How does a small protein hold a surface that is partly greasy and partly charged? That is the problem at this site on a transcriptional repressor from a Deltaproteobacteria bacterium, where aromatic and aliphatic side chains lie among arginines. All structures and outcomes here are computed predictions, judged at the interface, rather than measurements.

Target: MNQLRMSKKSKQSPGLTNKQALVMNLLGKTKGPLSAYAILDQLHDSGFRGPVQVYRALEKLMELGLVHRLESLNAFVACQQRTCDHQSKKTIIFTICEICGSVQELVNNGLEHVVRSLEKDIDFLTNRSVIELKGICSTCKD

Starting binder, our first lead: SPAWEKRFPPKMIRELRRLLRENGAAEQDFERIMNQSENEEEAIERFREFTGGDEELVQELKRRLAQ

Here is the predicted structure of the unmutated complex.
């Protein structure tokens, strides 16, 4: 668990390079969001020599819908949806606890309806829609 | 205003910020480089470190600065 470097028996994921798989695995086992620098720090022994290489891996993972960027934090989380529809243009809602940093990902049909109504009202084509809610999670409230 | 703003010509600020953004970096990455650099040569070296020694990107930055 403490070694995230490629091992002799590391599993190759179809369609991912070794570096991409290492980043995906790290994010998948991490509870909170990680910045590119935090990812680099944890993977520095695995052939990542600078943050650009981390950003390149993250870009591909986001393109595949496996990772999400939290814009307000410039940090990254693994997708939490059991059945990610990568072709869906549904709005993704993130809740971010300002105390513990926990992140929840969810979608909501009522909110999606509101977003689509606004698009129609102003004749706007939305390619990507994200809502980030910063607050205090139930655990940290008391 | 940030202390680095007066240490660097506007062209250096603009082109480094732009090239970083084109490569997925955030404003915080740009500010880190600028805060740690006293001159253009140091900023280019820190950019080189940011790219993990990608000389093509370093030469691209130098080319934009020379135009």
């Amino acid at each position: 668990m403490n070694q995230l470097r490629m091992s002799k028996k590391s599993k190759q994921s179809p369609g991912l390079t070794n570096k991409q798989a290492l980043v995906m695995n790290l994010l998948g086992k991490t509870k909170g969001p990680l910045s590119a620098y935090a990812i680099l720090d944890q993977l520095h022994d695995s052939g990542f020599r600078g943050p650009v290489q981390v950003y390149r891996a993250l870009e591909k993972l986001m393109e595949l819908g496996l990772v999400h960027r939290l814009e307000s934090l410039n940090a990254f989380v693994a997708c939490q949806q059991r059945t990610c529809d990568h072709q869906s243009k549904k709005t993704i809602i993130f809740t971010i606890c300002e105390i513990c940093g926990s992140v929840q990902e969810l979608v909501n049909n009522g909110l999606e309806h509101v977003v689509r109504s606004l698009e129609k009202d102003i004749d706007f084509l939305t390619n990507r829609s994200v809502i980030e809610l910063k607050g205090i999670c139930s655990t940290c409230k008391d | 205003s940030p202390a680095w703003e007066k240490r660097f010509p506007p062209k250096m600020i603009r082109e480094l910020r732009r090239l970083l953004r084109e490569n997925g970096a955030a404003e915080q990455d740009f500010e880190r480089i600028m805060n740690q650099s006293e001159n253009e040569e140091e900023a280019i070296e820190r950019f080189r470190e940011f790219t993990g020694g990608d000389e093509e990107l370093v030469q691209e930055l130098k080319r934009r600065l020379a135009q």

Every edit is to the binder.

## Design 1

Loop residues Gly24 and Ala25 graze target Tyr55, Ala26 meets target Asn74, and Arg32 meets target Tyr37. What do we expect from p.Gly24Ile, p.Ala25Tyr, p.Ala26Ser and p.Arg32Trp?

Result: Probably diminished binding, with no reliable pose. Added bulk may crowd the loop, though we cannot single out an edit.

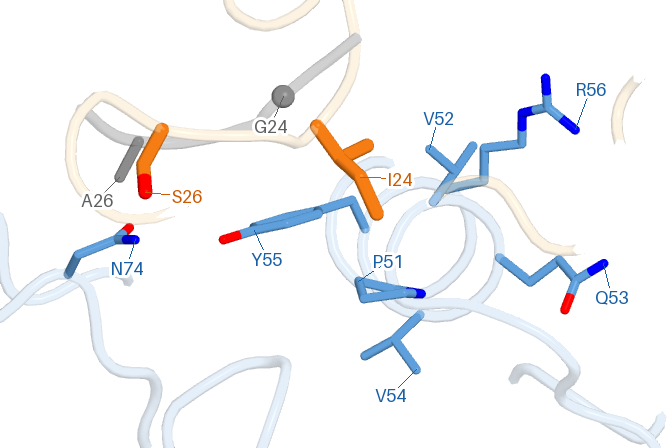
p.Gly24Ile and p.Ala26Ser overlaid on the earlier pose near target Tyr55 and Asn74, with old side chains gray, new ones orange and target residues blue. Throughout, dashed lines are the polar contacts of just the one model drawn; the description keeps to bonds found in a majority of the models.

## Design 2

Asp29 hydrogen-bonds to target Tyr37 and Tyr55. Glu49 and Gly52 skim the target's Arg49 loop, and Leu57 brushes its Val52. Would p.Asp29Thr, p.Glu49Arg, p.Gly52Tyr and p.Leu57Met hurt the grip?

Result: Yes, predicted binding weakens greatly and placement becomes uncertain. Lost hydrogen bonds or repulsion between arginines could contribute.

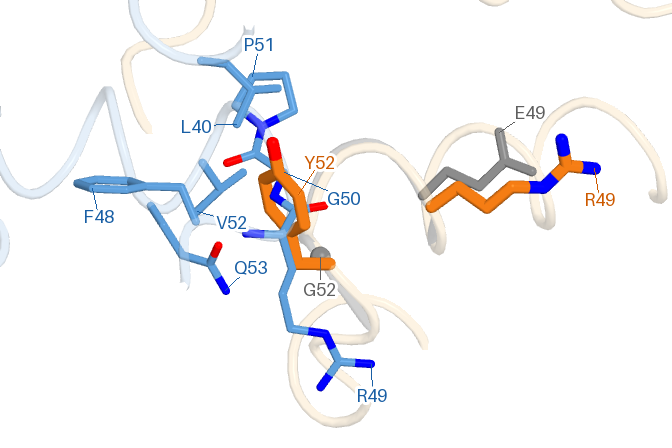
p.Gly52Tyr and p.Glu49Arg overlaid on the earlier pose near target Arg49, Gly50 and Pro51.

## Design 3

Asn23 grazes target Tyr55 and Arg56, Ala26 meets target Asn74, Thr51 meets target Val52, and Glu38 has no lasting contact. With p.Asn23Gln, p.Ala26Phe, p.Glu38Lys and p.Thr51Ile, is binding tighter, looser or the same?

Result: Tighter, by prediction, and this becomes the current lead. Phe26 spreads across target Tyr55, Arg69, Glu71, Asn74, Ala75 and Phe76. Gln23 reaches target Val52 and hydrogen-bonds to Arg56, while Ile51 stays on Val52. Binder Ala25 now rests on target Tyr55, and binder Gln28 hydrogen-bonds to target Asn74. The ring plausibly covers surface that alanine left bare, but the edits share the credit.

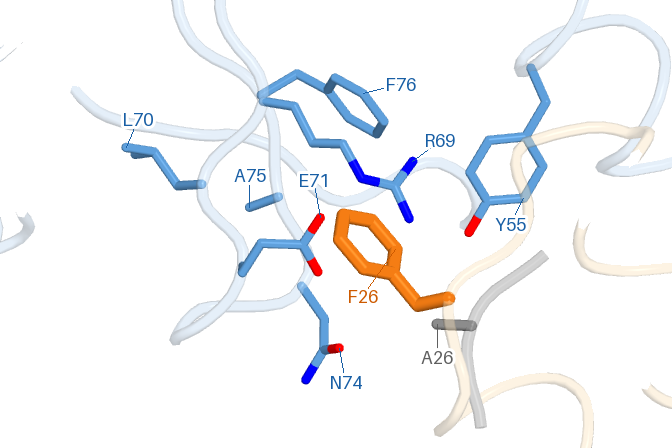
p.Ala26Phe among target Tyr55, Arg69, Asn74 and Phe76.

## Design 4

Loop residue Asp54 forms a salt bridge with target Arg56. Would p.Asp54Asn hurt how the binder sticks?

Result: Yes, it is predicted to hurt badly, leaving no dependable pose. Asparagine has nearly the same shape, so the missing charge is the likely cause.

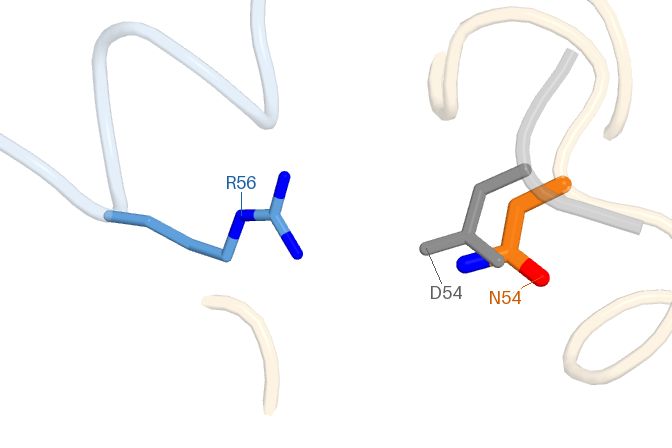
p.Asp54Asn beside target Arg56.

## Design 5

Phe8 lies in a loop without steady target contact. What is the expected outcome of p.Phe8Leu?

Result: Probably improved binding, so we carry it forward. Leu8 also stays off the target, and contacts do not explain the gain.

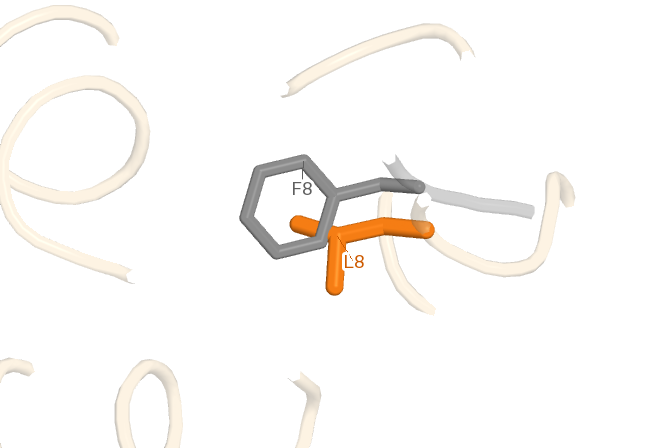
p.Phe8Leu, with no target residue close enough to draw.

## Design 6

Phe26 covers the target's Tyr55–Phe76 patch, Gln28 bonds to its Asn74, and Arg32 lies on its Tyr37. Phe50 touches target Tyr37, Pro51, Val52 and Tyr55. Would p.Phe26Trp, p.Gln28Ser, p.Arg32Phe and p.Phe50Met weaken the hold?

Result: Yes, sharply in the model, which cannot settle on a pose. Replacing both interface phenylalanines may spoil the fit, though the other edits could matter too.

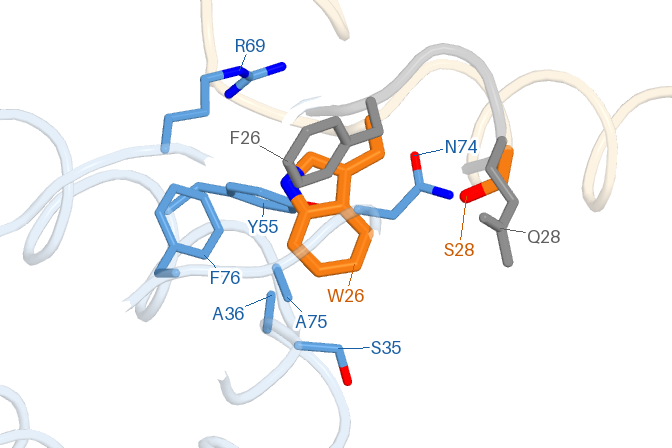
p.Phe26Trp and p.Gln28Ser overlaid on the earlier pose near target Tyr55, Asn74 and Phe76.

## Design 7

Gly24's backbone now hydrogen-bonds to target Arg69, Glu49 skims the target's Arg49 loop, and both phenylalanines flank its Tyr55. Your verdict on p.Gly24Lys, p.Phe26Val, p.Glu49Asp and p.Phe50Ala?

Result: Far looser, we predict, with no trustworthy placement. Smaller side chains probably leave gaps, and lysine may repel target Arg69.

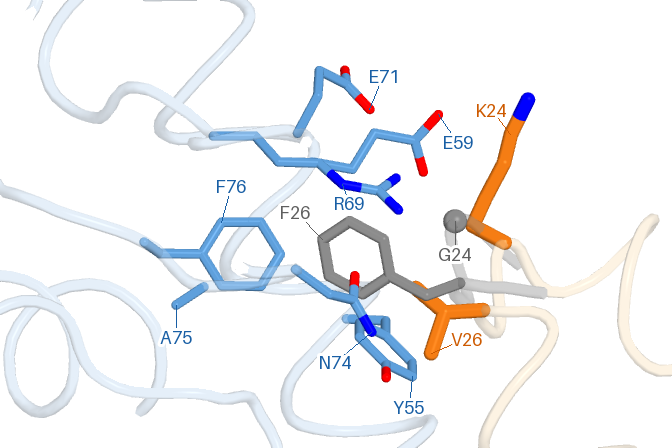
p.Phe26Val and p.Gly24Lys near target Tyr55, Arg69 and Phe76.

## Design 8

Phe26 occupies its patch, Arg32 meets target Tyr37, Glu49 grazes target Pro51, and Asp54 pairs with target Arg56. Would p.Phe26Tyr, p.Arg32Val, p.Glu49Pro and p.Asp54Glu hurt?

Result: Yes, severely by prediction, and the pose is unresolved. Proline may disturb helix 4, or glutamate may misplace the salt bridge.

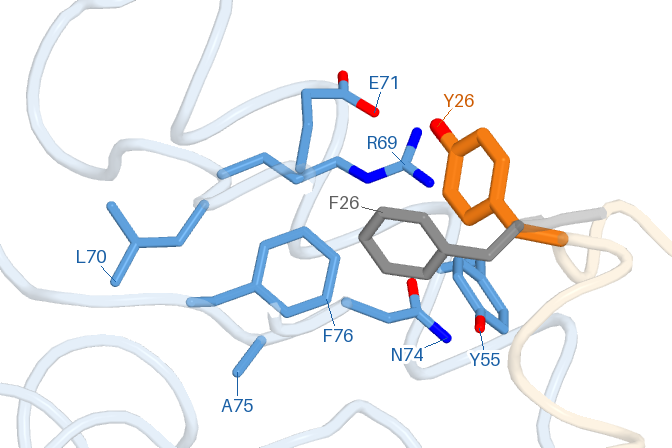
p.Phe26Tyr near target Tyr55, Arg69 and Phe76.

## Design 9

Asp29, in helix 3, rests against target Tyr55 and hydrogen-bonds to it. What should p.Asp29Glu do?

Result: Probably diminish binding greatly, as no convincing pose emerges. The charge is unchanged, which suggests that one extra methylene overshoots.

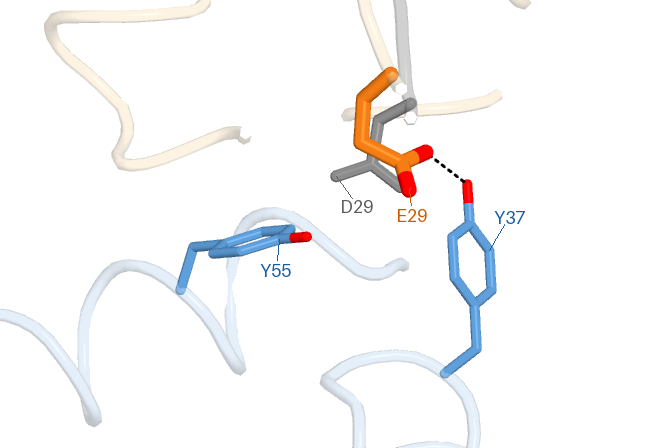
p.Asp29Glu beside target Tyr37 and Tyr55.

## Design 10

Phe26 touches both target Tyr55 and the strands around target Arg69 and Phe76. Would p.Phe26Leu loosen the grip?

Result: Yes, a large loss is predicted, with placement uncertain. Leucine is hydrophobic too, but its branched shape probably fits worse than a flat ring.

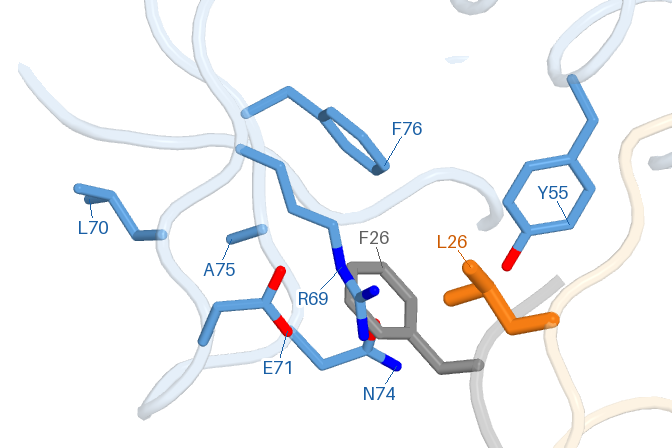
p.Phe26Leu among target Tyr55, Arg69 and Phe76.

## Design 11

Ile51, in helix 4, leans on target Val52. Is p.Ile51Lys tighter, looser or the same?

Result: Much looser in the model, without a reliable pose. A long, charged side chain seems a poor partner for valine, especially with target Arg56 nearby.

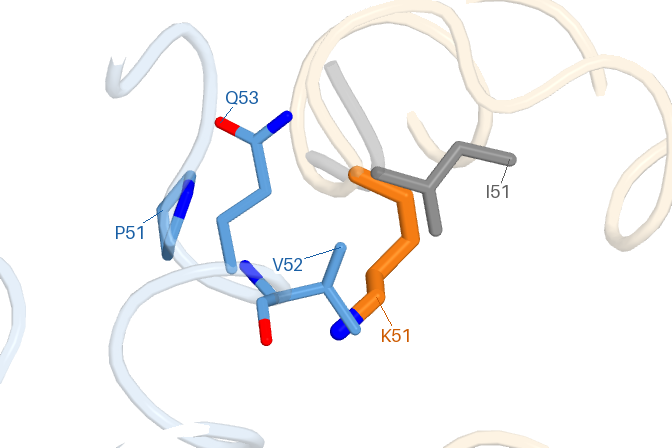
p.Ile51Lys overlaid on the earlier pose near target Pro51, Val52 and Gln53.

## Design 12

Phe26 covers its patch, Gln28 bonds to target Asn74, Arg32 meets target Tyr37, and Glu49 skims the target's Arg49 loop. Would p.Phe26Tyr, p.Gln28Met, p.Arg32Met and p.Glu49Asp hurt adhesion?

Result: Yes, they are predicted to hurt, although a pose survives. Tyr26 keeps only target Tyr55 and Arg69. Both methionines retain their neighbours, Asp49 still only skims, and the hydrogen bond to target Asn74 passes from position 28 to Asp29. Binder Gln23, Gly24 and Ala25 lose their contacts with target Val52, Arg69 and Tyr55, respectively. Perhaps the added hydroxyl displaces the loop.

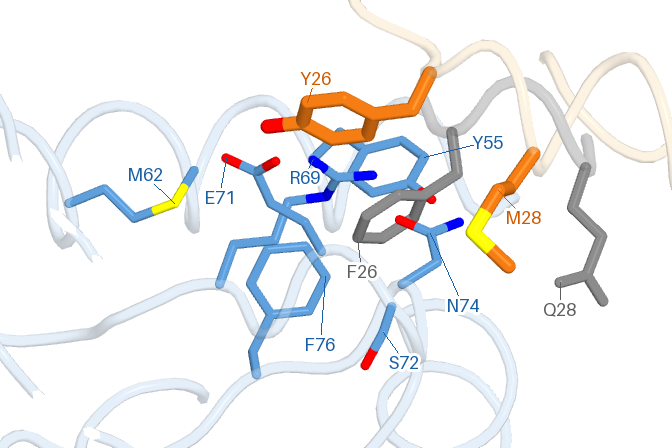
p.Phe26Tyr and p.Gln28Met near target Tyr55, Arg69 and Asn74.

## Design 13

In the current lead, Asp29 hydrogen-bonds to target Tyr55. What do we expect from p.Asp29Arg?

Result: Probably much weaker binding, with no settled pose. Arginine reverses the charge, but given glutamate's outcome, length alone may be enough to explain it.

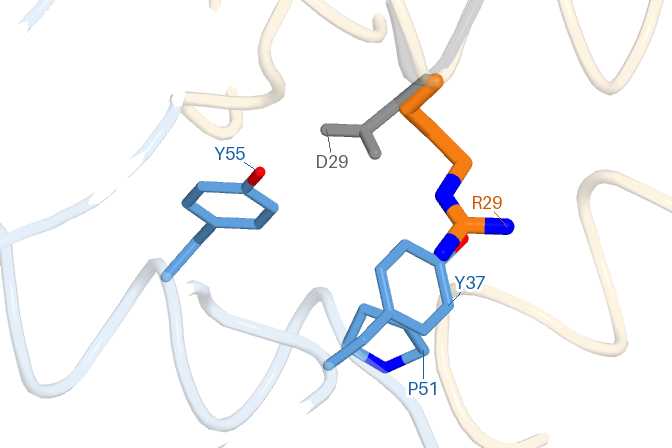
p.Asp29Arg overlaid on the earlier pose near target Tyr37, Pro51 and Tyr55.

## Design 14

Ala25, Asp29 and Phe50 all touch target Tyr55, and Ile51 touches target Val52. Would p.Ala25Tyr, p.Asp29Phe, p.Phe50Met and p.Ile51Trp harm the hold?

Result: Yes, predicted binding falls steeply and no pose is dependable. The new rings may crowd this surface, and phenylalanine cannot supply aspartate's hydrogen bond.

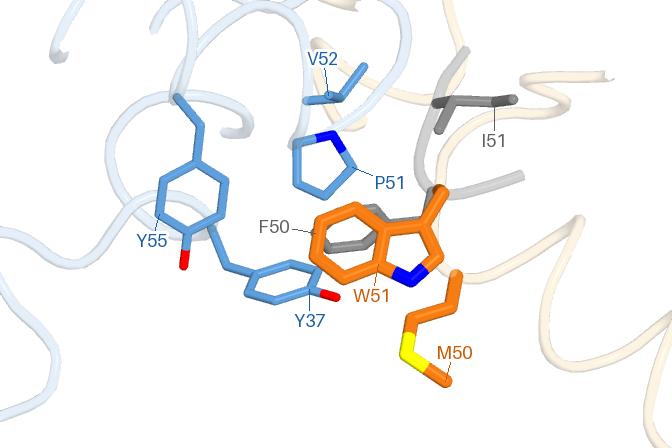
p.Phe50Met and p.Ile51Trp overlaid on the earlier pose near target Tyr37, Val52 and Tyr55.

## Design 15

Arg18 and Arg21 in helix 2, Asn35 in helix 3 and Asn39 in a loop make no lasting target contact. Your verdict on p.Arg18Glu, p.Arg21Lys, p.Asn35Asp and p.Asn39Asp?

Result: Tighter, as modelled, giving a new current lead. None gains a steady contact. A more negative binder may suit the site's arginines, but that is conjecture.

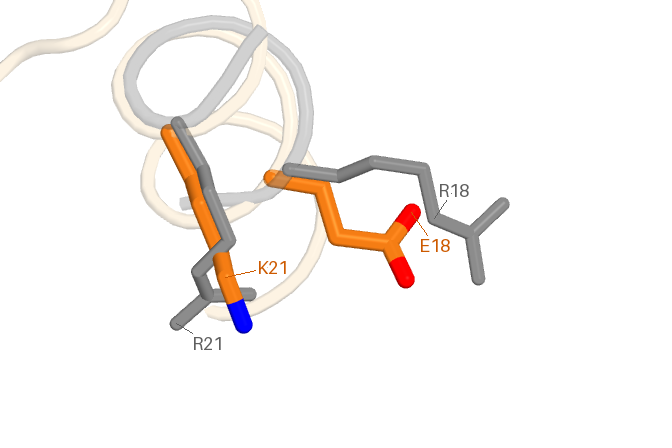
p.Arg21Lys and p.Arg18Glu, with no target residue close enough to draw.

## Design 16

Ile44, in helix 4, has no steady target contact. Would p.Ile44Leu hurt how the binder sticks?

Result: No, it should help, and we keep it. Leu44 stays off the target, yet Asp29 now packs against target Tyr37 and Ile51 gains a backbone hydrogen bond to target Gln53. Leucine may subtly reseat the helix.

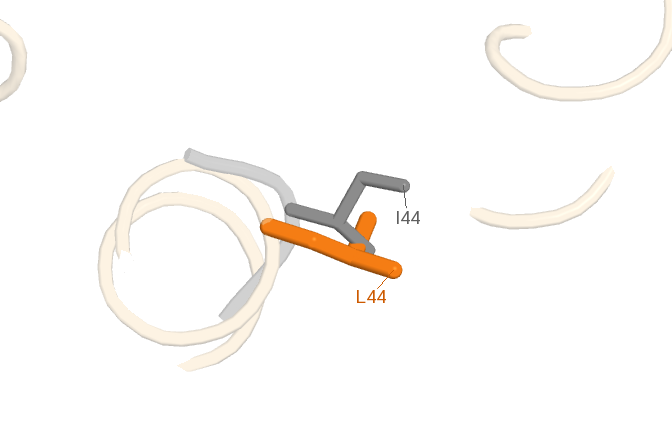
p.Ile44Leu, with no target residue close enough to draw.

## What does this target want?

The best design combines the edits of designs 3, 5, 15 and 16. It is predicted to bind far better than the start, with a confidently modelled interface.

Final binder: SPAWEKRLPPKMIRELRELLKEQGAFEQDFERIMDQSKDEEEALERFREFIGGDEELVQELKRRLAQ

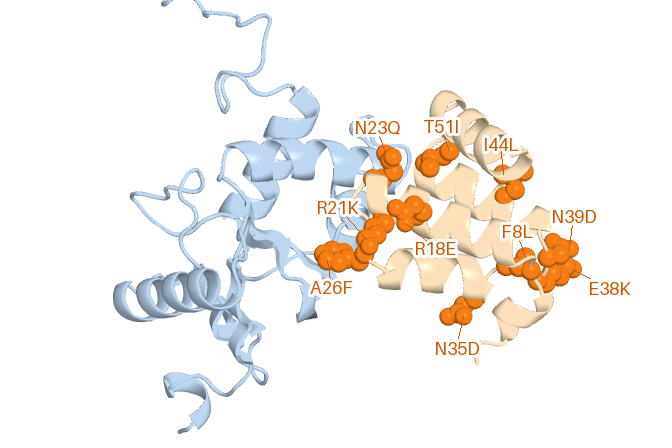
The final complex, with the target pale blue, the binder pale orange and side chains that differ from the start as orange spheres.

The predictions favor phenylalanine at binder position 26, across target Tyr55, Arg69 and Phe76. They favor short acids, Asp29 at target Tyr55 and Asp54 at target Arg56, and an uncharged residue such as Ile51 on target Val52. Phe50 packs against target Tyr37, Pro51, Val52 and Tyr55, with a backbone hydrogen bond to Val52, though it was never changed alone.

Likewise untested in isolation are the binder's supporting residues: small Gly24 and Ala25, Gln23 and Gln28 bonding to target Arg56 and Asn74, and Arg32 on target Tyr37.

The predictions argue against lengthening Asp29, neutralizing Asp54, or placing leucine at 26 or lysine at 51. They reward some edits away from the interface, including Leu8 and Leu44.